Designing a nanobody against the UPF0235 protein ENG10_03385

A lone tyrosine, the only aromatic of its kind at the site, sits on a strand among leucine, isoleucines and lysines. It belongs to our target, the UPF0235 protein ENG10_03385 from a Candidatus Bathyarchaeota archaeon. The structures and binding effects here are computed rather than measured, so they may be mistaken.

Target sequence: MKNSECAVSIKETKEGTIIKVYVKPKSKRFSIKFENNEIIVHCTEPPIKGRANREIEKKLSKIFKVKTIILSGHSSQHKYILIQGLSFEKVKHVLSNFESKGRTVSS

Starting nanobody: DVQLVESGGGVVQPGGSLRLSCVASGYTSGLGEMGWYRQAPGKEREKVAHIVYDAFPEYADSAKGRFTISRDESKNTVYLQMNSLRPEDTAAYYCRAGNAFTRRDYWGQGTLVTVSS

Predicted starting complex, target first:
């Protein structure tokens, strides 16, 4: 993940770290990728009746091991998500490791 | 348990500027999204701008390029700088805050903005 992508898409606050994501629903598997200066979240559920949002919060909470909350963009592919209690550096580290693991698994 | 108090409304000529302020008091921990809405007579309330903590400002199309939202978390205050005001910006402007953890919404009483010659 490039530093410019971090600066645009990740911001630390006193309650944790916010990530800006673009969501691609109905994907084959859940994954996180970085392209076009965006954090791309592929989720498997369709974007109906809040199913994609619930999957995103559930999966991200498992990845970061803390509560994650969609703050804004519930009806949009562009979402702002709070990762409770984690620093910018911790969030950046976890995202980088997950991207690498996802690429390895896809083989 | 959260009180929002807006200020800065008034009467201004077209092309003028106003700065709205909204001070949050009470239990302000966890106010993750704050923003401004407006309602003109006979119309539905509409979002003008919002900001997530002190980052990621977002604007309605009607506000882009003319309005700026900012937030000073140390003062529990959100601002709306409104430039190049037009008669169609005339409305009651309301501050909204959402608590990220409890998901409760809070609204201010509103401040009136009138743009007329």
């Amino acid at each position: 993940m490039k530093n410019s992508e971090c600066a645009v898409s990740i911001k630390e606050t006193k309650e944790g770290t916010i990530i800006k994501v673009y969501v691609k629903p109905k994907s084959k598997r859940f994954s996180i990728k970085f392209e076009n200066n965006e954090i791309i979240v592929h989720c498997t559920e369709p974007p109906i009746k809040g199913r994609a949002n619930r999957e995103i919060e559930k999966k991200l909470s498992k990845i970061f091991k803390v509560k994650t909350i969609i703050l804004s963009g519930h009806s949009s592919q562009h979402k702002y998500i709070l990762i409770q209690g984690l620093s910018f550096e911790k969030v950046k580290h976890v995202l980088s490791n997950f991207e690498s693991k996802g690429r390895t698994v896809s083989s | 348990d959260v009180q929002l108090v807006e200020s800065g409304g008034g009467v201004v000529q077209p092309g003028g500027s106003l700065r709205l302020s909204c001070v949050a008091s009470g239990y302000t921990s966890g106010l993750g999204e704050m923003g401004w809405y407006r309602q003109a007579p006979g119309k539905e309330r509409e979002k003008v701008a919002h900001i997530v903590y002190d980052a990621f400002p977002e604007y309605a199309d009607s506000a882009k390029g003319r309005f700026t939202i900012s937030r000073d978390e140390s003062k529990n205050t959100v601002y709306l700088q409104m430039n190049s005001l037009r008669p169609e910006d005339t409305a009651a402007y309301y501050c909204r805050a959402g608590n990220a953890f409890t998901r409760r919404d809070y609204w201010g009483q509103g401040t009136l903005v009138t743009v007329s010659s």

Numbering is sequential along each chain, without an antibody scheme. At the start, the binder's CDR2 loop lies across the target's K11, I18, L71 and that tyrosine, Y80. The binder's E33 and H50 hydrogen-bond to target S72, while CDR3 reaches target I69. Every change is made in the binder and compared with the running best, initially the starting nanobody.

What does P57A do in CDR2? Result: it is predicted to boost binding and becomes the running best. Neither proline nor alanine touches the target steadily. Nearby, binder A55 gains a backbone hydrogen bond to target K11 and binder F56 reaches target K20, although binder S29 loses its bond to target E15. Removing proline's constraint may let the loop settle differently.

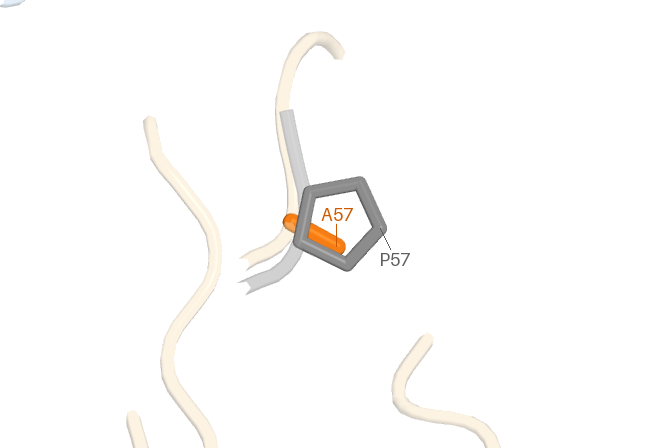
P57A, with no target residue close enough to draw; close-ups show old side chains in gray, new ones in orange and target residues in blue. Only one of the repeated predictions is pictured each time, with dashes for its possible hydrogen bonds; the text goes by what most predictions agree on, which may be fewer bonds.

How do V52I and F101V fare together? Result: predicted affinity hardly moves, and neither is kept. Isoleucine meets the same target residues as valine, I18, L71 and Y80, as suits a similar branched hydrocarbon. In CDR3, the smaller V101 leaves target Q84 and only grazes I69.

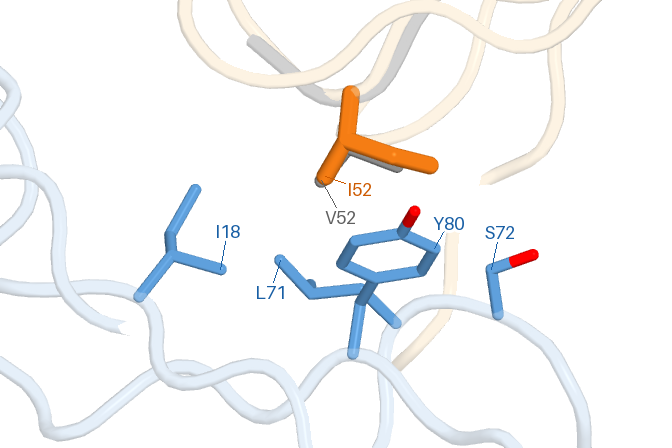
V52I beside target I18, L71, S72 and Y80.

What about F56M, E58P and A100I? Result: the variant is far less likely to bind, by the model, which cannot place it confidently. It gives up the F56 ring, which covers target S9 to K11, I18, K20 and Y80, and the E58 hydrogen bond to target Y80. Either loss could matter, as could extra bulk at CDR3 position 100.

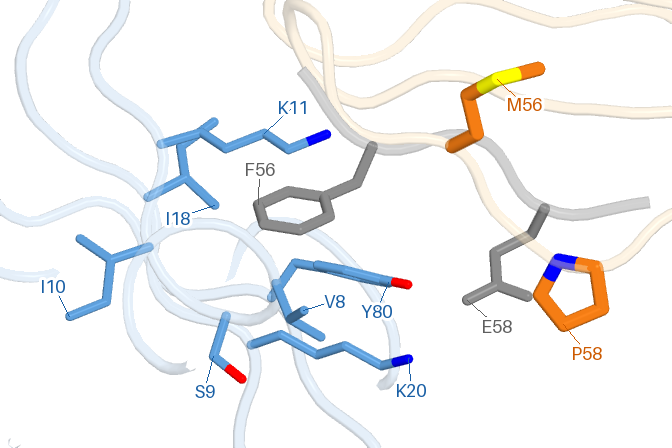
F56M and E58P laid onto the earlier pose, near target K11, I18, K20 and Y80.

What happens with Y53N, A55F and F56L? Result: they are expected to hurt badly, and no reliable pose emerges. Two broadly contacting CDR2 rings disappear, including Y53 over target T13, E15, I18, L71 and L82, while a new ring appears where alanine meets target K11. Their effects cannot be separated.

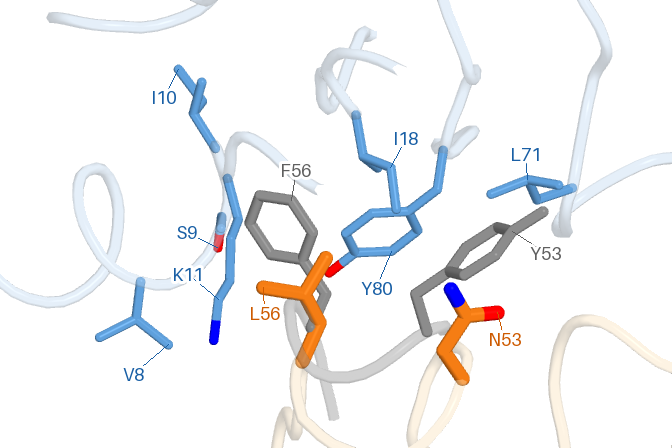
F56L and Y53N with target K11, I18, L71 and Y80.

What does V52E do alone? Result: predicted affinity decreases sharply, and the pose becomes uncertain. Valine nestles among target I18, L71 and Y80, so glutamate probably pays heavily for burying a charge in an oily spot.

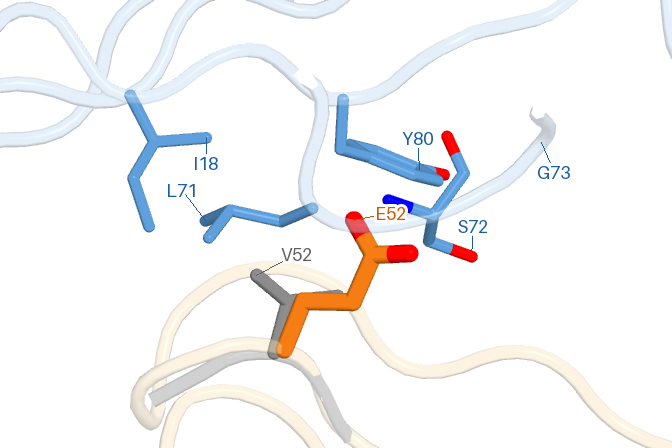
V52E laid onto the earlier pose, among target I18, L71 and Y80.

How does E58Y affect the edge of CDR2? Result: the modelled interface deteriorates greatly. Glutamate both lies against target Y80 and hydrogen-bonds to it, whereas the new tyrosine makes no lasting contact. A carboxylate seems the better partner for the target's hydroxyl.

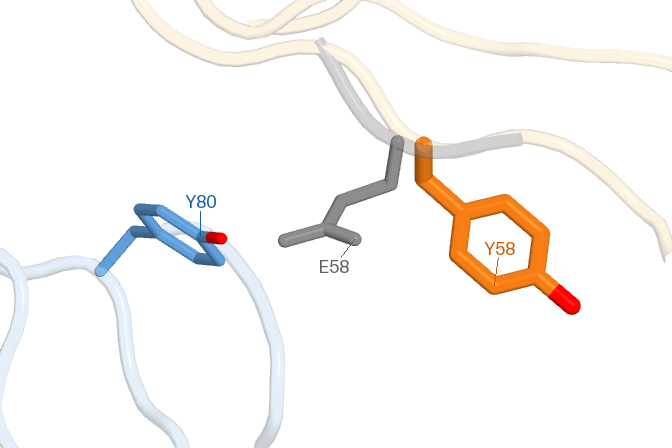
E58Y next to target Y80.

And V52H? Result: it is predicted to diminish binding severely. Histidine keeps target L71 and Y80 and hydrogen-bonds to S72, but loses I18. Binder E33 and H50 lose their own bonds to target S72, and binder R103 loses its bond to target H74. The polar ring appears to disrupt more than it supplies.

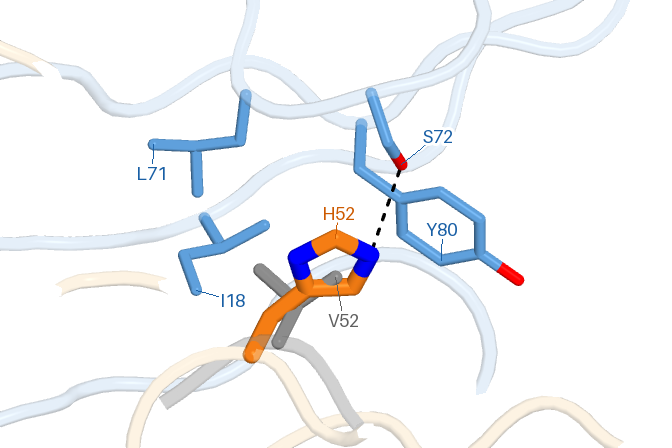
V52H with target I18, L71, S72 and Y80.

What comes of Y53L with R103Y? Result: the pair is expected neither to help nor to hurt, and the running best stands. Leucine retains the hydrophobic contacts with target I18 and L71 while letting go of T13, E15 and L82. In CDR3, tyrosine rests on target H74, replacing arginine's hydrogen bonds to H74 and the I70 backbone.

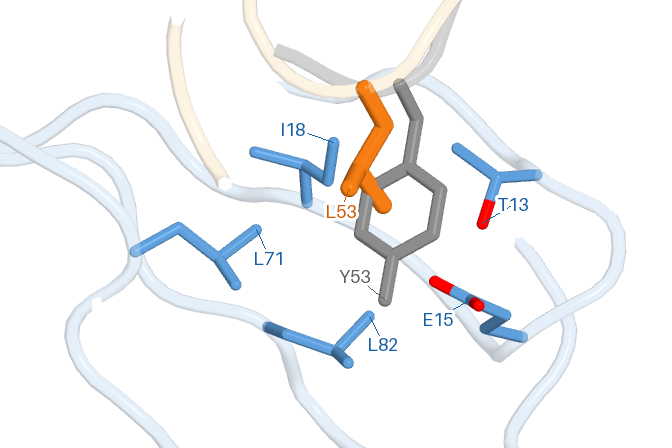
Y53L near target T13, E15, I18, L71 and L82.

How about Y53A, D54Y and A100I? Result: binding is much less likely, by the model, with no trustworthy pose. Alanine is probably too short to cover target I18 and L71, but positions 54 and 100, which only skim the target, also grow, so the cause is unclear.

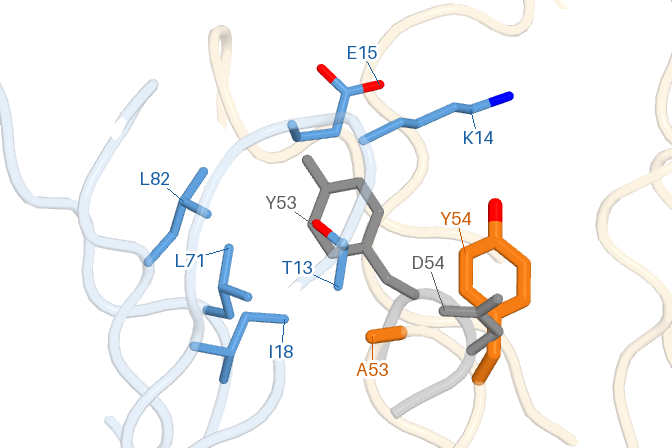
Y53A and D54Y near target T13, E15, I18 and L71.

What does R103Y do by itself? Result: predicted affinity decreases. Tyrosine leans on target I69 and forfeits the hydrogen bonds to target I70 and H74, apparently a poor exchange. This suggests that Y53L offset the cost when the two came together.

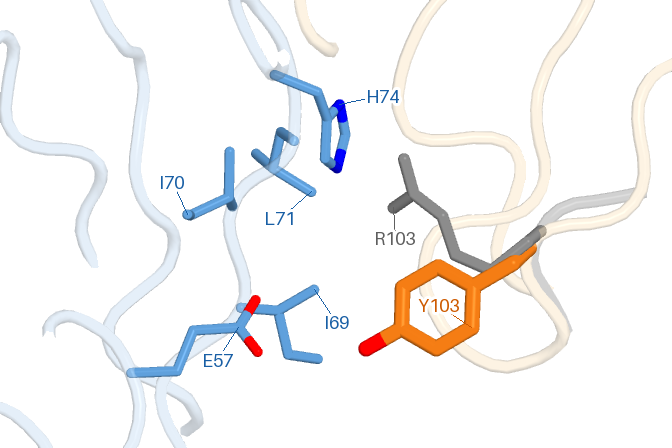
R103Y with target I69, I70 and H74.

What follows from D54V and F101H? Result: the modelled interface deteriorates markedly. Valine loses aspartate's faint touch on target T13, and histidine keeps target I69 but not Q84. Hydrogen bonds from binder H50 to target S72 and from binder R103 to target H74 also vanish. Neither change can be singled out.

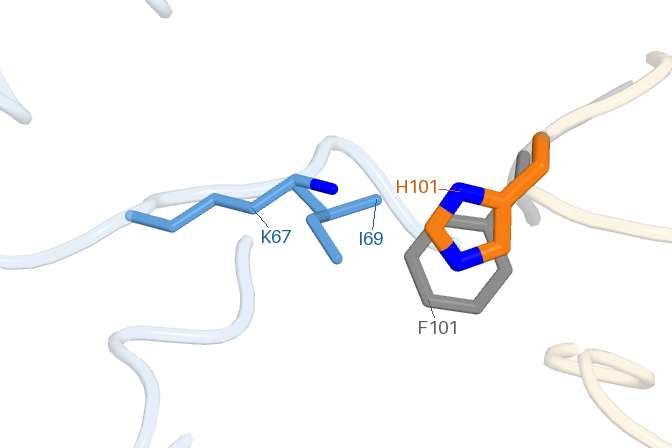
F101H near target K67 and I69, with the old binder laid onto the new pose.

What is the effect of D54F? Result: it is expected to hurt a great deal. Aspartate scarcely reaches target T13 and phenylalanine finds no steady partner, so direct contacts explain little. Aspartate may support the CDR2 turn or simply suit an exposed position, which would fit the predicted losses with valine and tyrosine too.

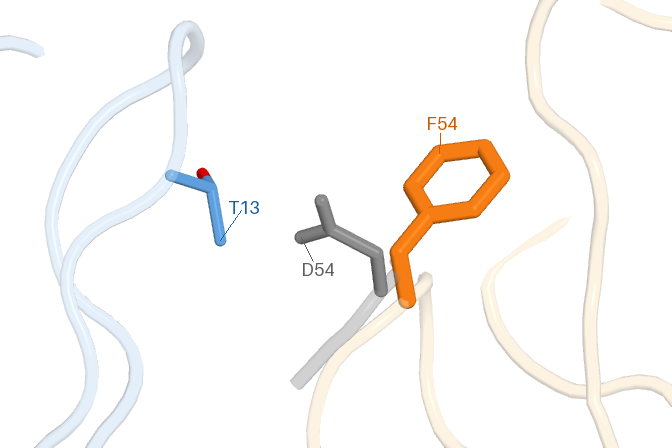
D54F beside target T13.

How do Y53R and F101Y fare? Result: predicted affinity increases, and both enter the running best. Arginine's long stem still covers target I18 and L71, while its positive tip forms a salt bridge with target E15. Y101 stays on target I69. Binder E58 also gains a salt bridge to target K20, although the H50 and R103 hydrogen bonds to target S72 and H74 go. The new charge pairs are a plausible explanation, but neither change is tested alone.

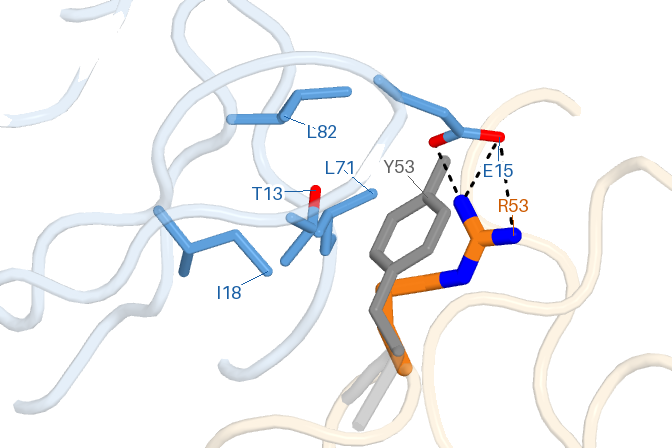
Y53R with target T13, E15, I18, L71 and L82.

What about S29P and G32A in CDR1, together with H50F in CDR2? Result: the modelled interface improves, and all three are carried forward. Alanine rests on target L71 and phenylalanine on target Y80, where glycine and histidine only brushed them. Position 29 has no steady contact before or after. Fuller hydrophobic packing may be responsible, though the credit belongs to the set.

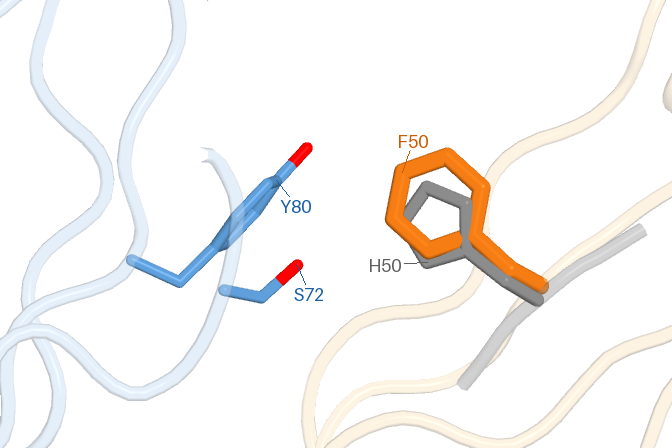
H50F next to target S72 and Y80.

What happens with A32Y, R53I and F56Y? Result: they are predicted to diminish binding greatly. Y32 still meets target L71, and Y56 adds hydrogen bonds to the target backbone at V8, S9 and I10. Isoleucine keeps target I18 and L71 but drops the E15 salt bridge. That loss may contribute, but leucine was tolerated here in an earlier pair, so crowding by the tyrosines is also possible.

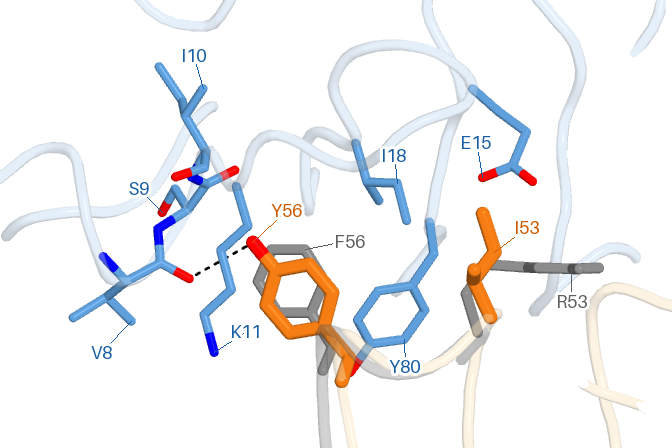
F56Y and R53I with target V8, S9, I10, E15 and I18.

How do E33L, V52L and A100V play out? Result: predicted affinity decreases steeply, and the pose shifts. All three new side chains touch target L71, but position 33 can no longer hydrogen-bond to target S72, and L52 leaves target Y80. Binder A55 loses its backbone bond to target K11, and binder K47 comes near the like charge of target K20. The added hydrophobic bulk may push the binder out of place.

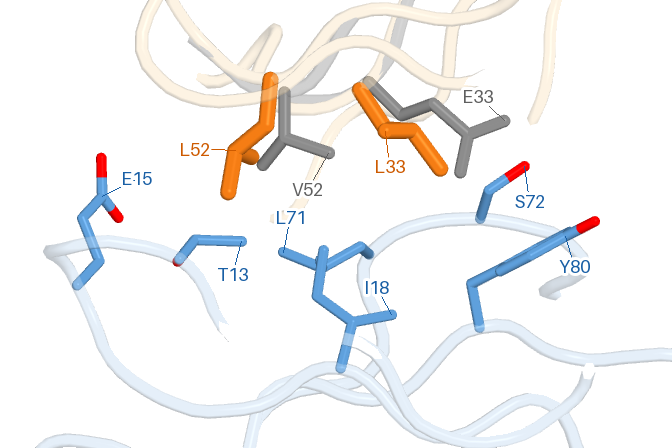
V52L and E33L near target L71, S72 and Y80, with the old binder laid onto the new pose.

What does R103K do? Result: the variant is about as likely to bind, by the model, and is not kept. Arginine by now only lies against target H74, and lysine, also long and positive, does the same.

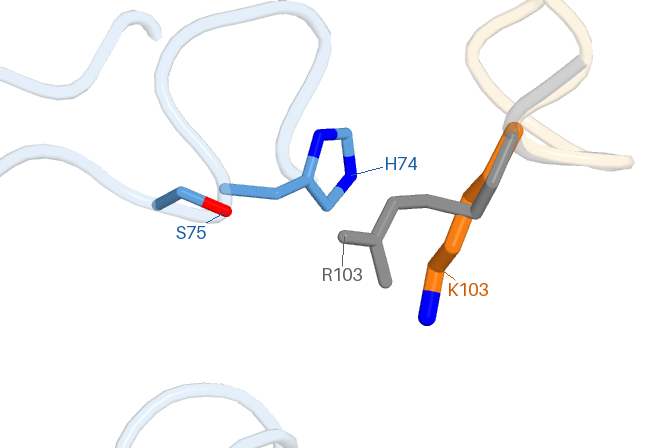
R103K beside target H74 and S75.

The best design overall combines P57A, Y53R, F101Y, S29P, G32A and H50F. It is predicted to bind far better than the start, with a confidently modelled interface.

Final nanobody: DVQLVESGGGVVQPGGSLRLSCVASGYTPGLAEMGWYRQAPGKEREKVAFIVRDAFAEYADSAKGRFTISRDESKNTVYLQMNSLRPEDTAAYYCRAGNAYTRRDYWGQGTLVTVSS

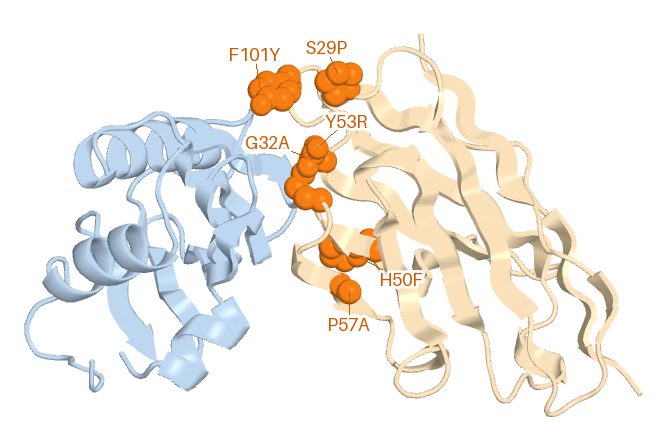
The final complex, with the target pale blue, the binder pale orange and side chains that differ from the start as orange spheres.

The predictions favor a binder that covers the target's I18, L71 and Y80 with closely fitting hydrophobic groups. That means valine or perhaps isoleucine at binder position 52, supported by A32 and F50, with F56 spread toward target K11 and K20. Around this core they favor matched polar partners: binder R53 for target E15, binder E58 for target K20 and Y80, and binder E33 for target S72. Alanine is preferred to proline at binder position 57. In CDR3, the favored design has a small residue at 100, an aromatic at 101 against target I69, and arginine or lysine at 103 beside target H74.

The predictions argue against charged or polar side chains at binder position 52, hydrophobic replacements for D54, and giving up E58. Every variant that replaces F56 or enlarges A100 also fares badly in the model, though always alongside other changes, so those warnings are less certain.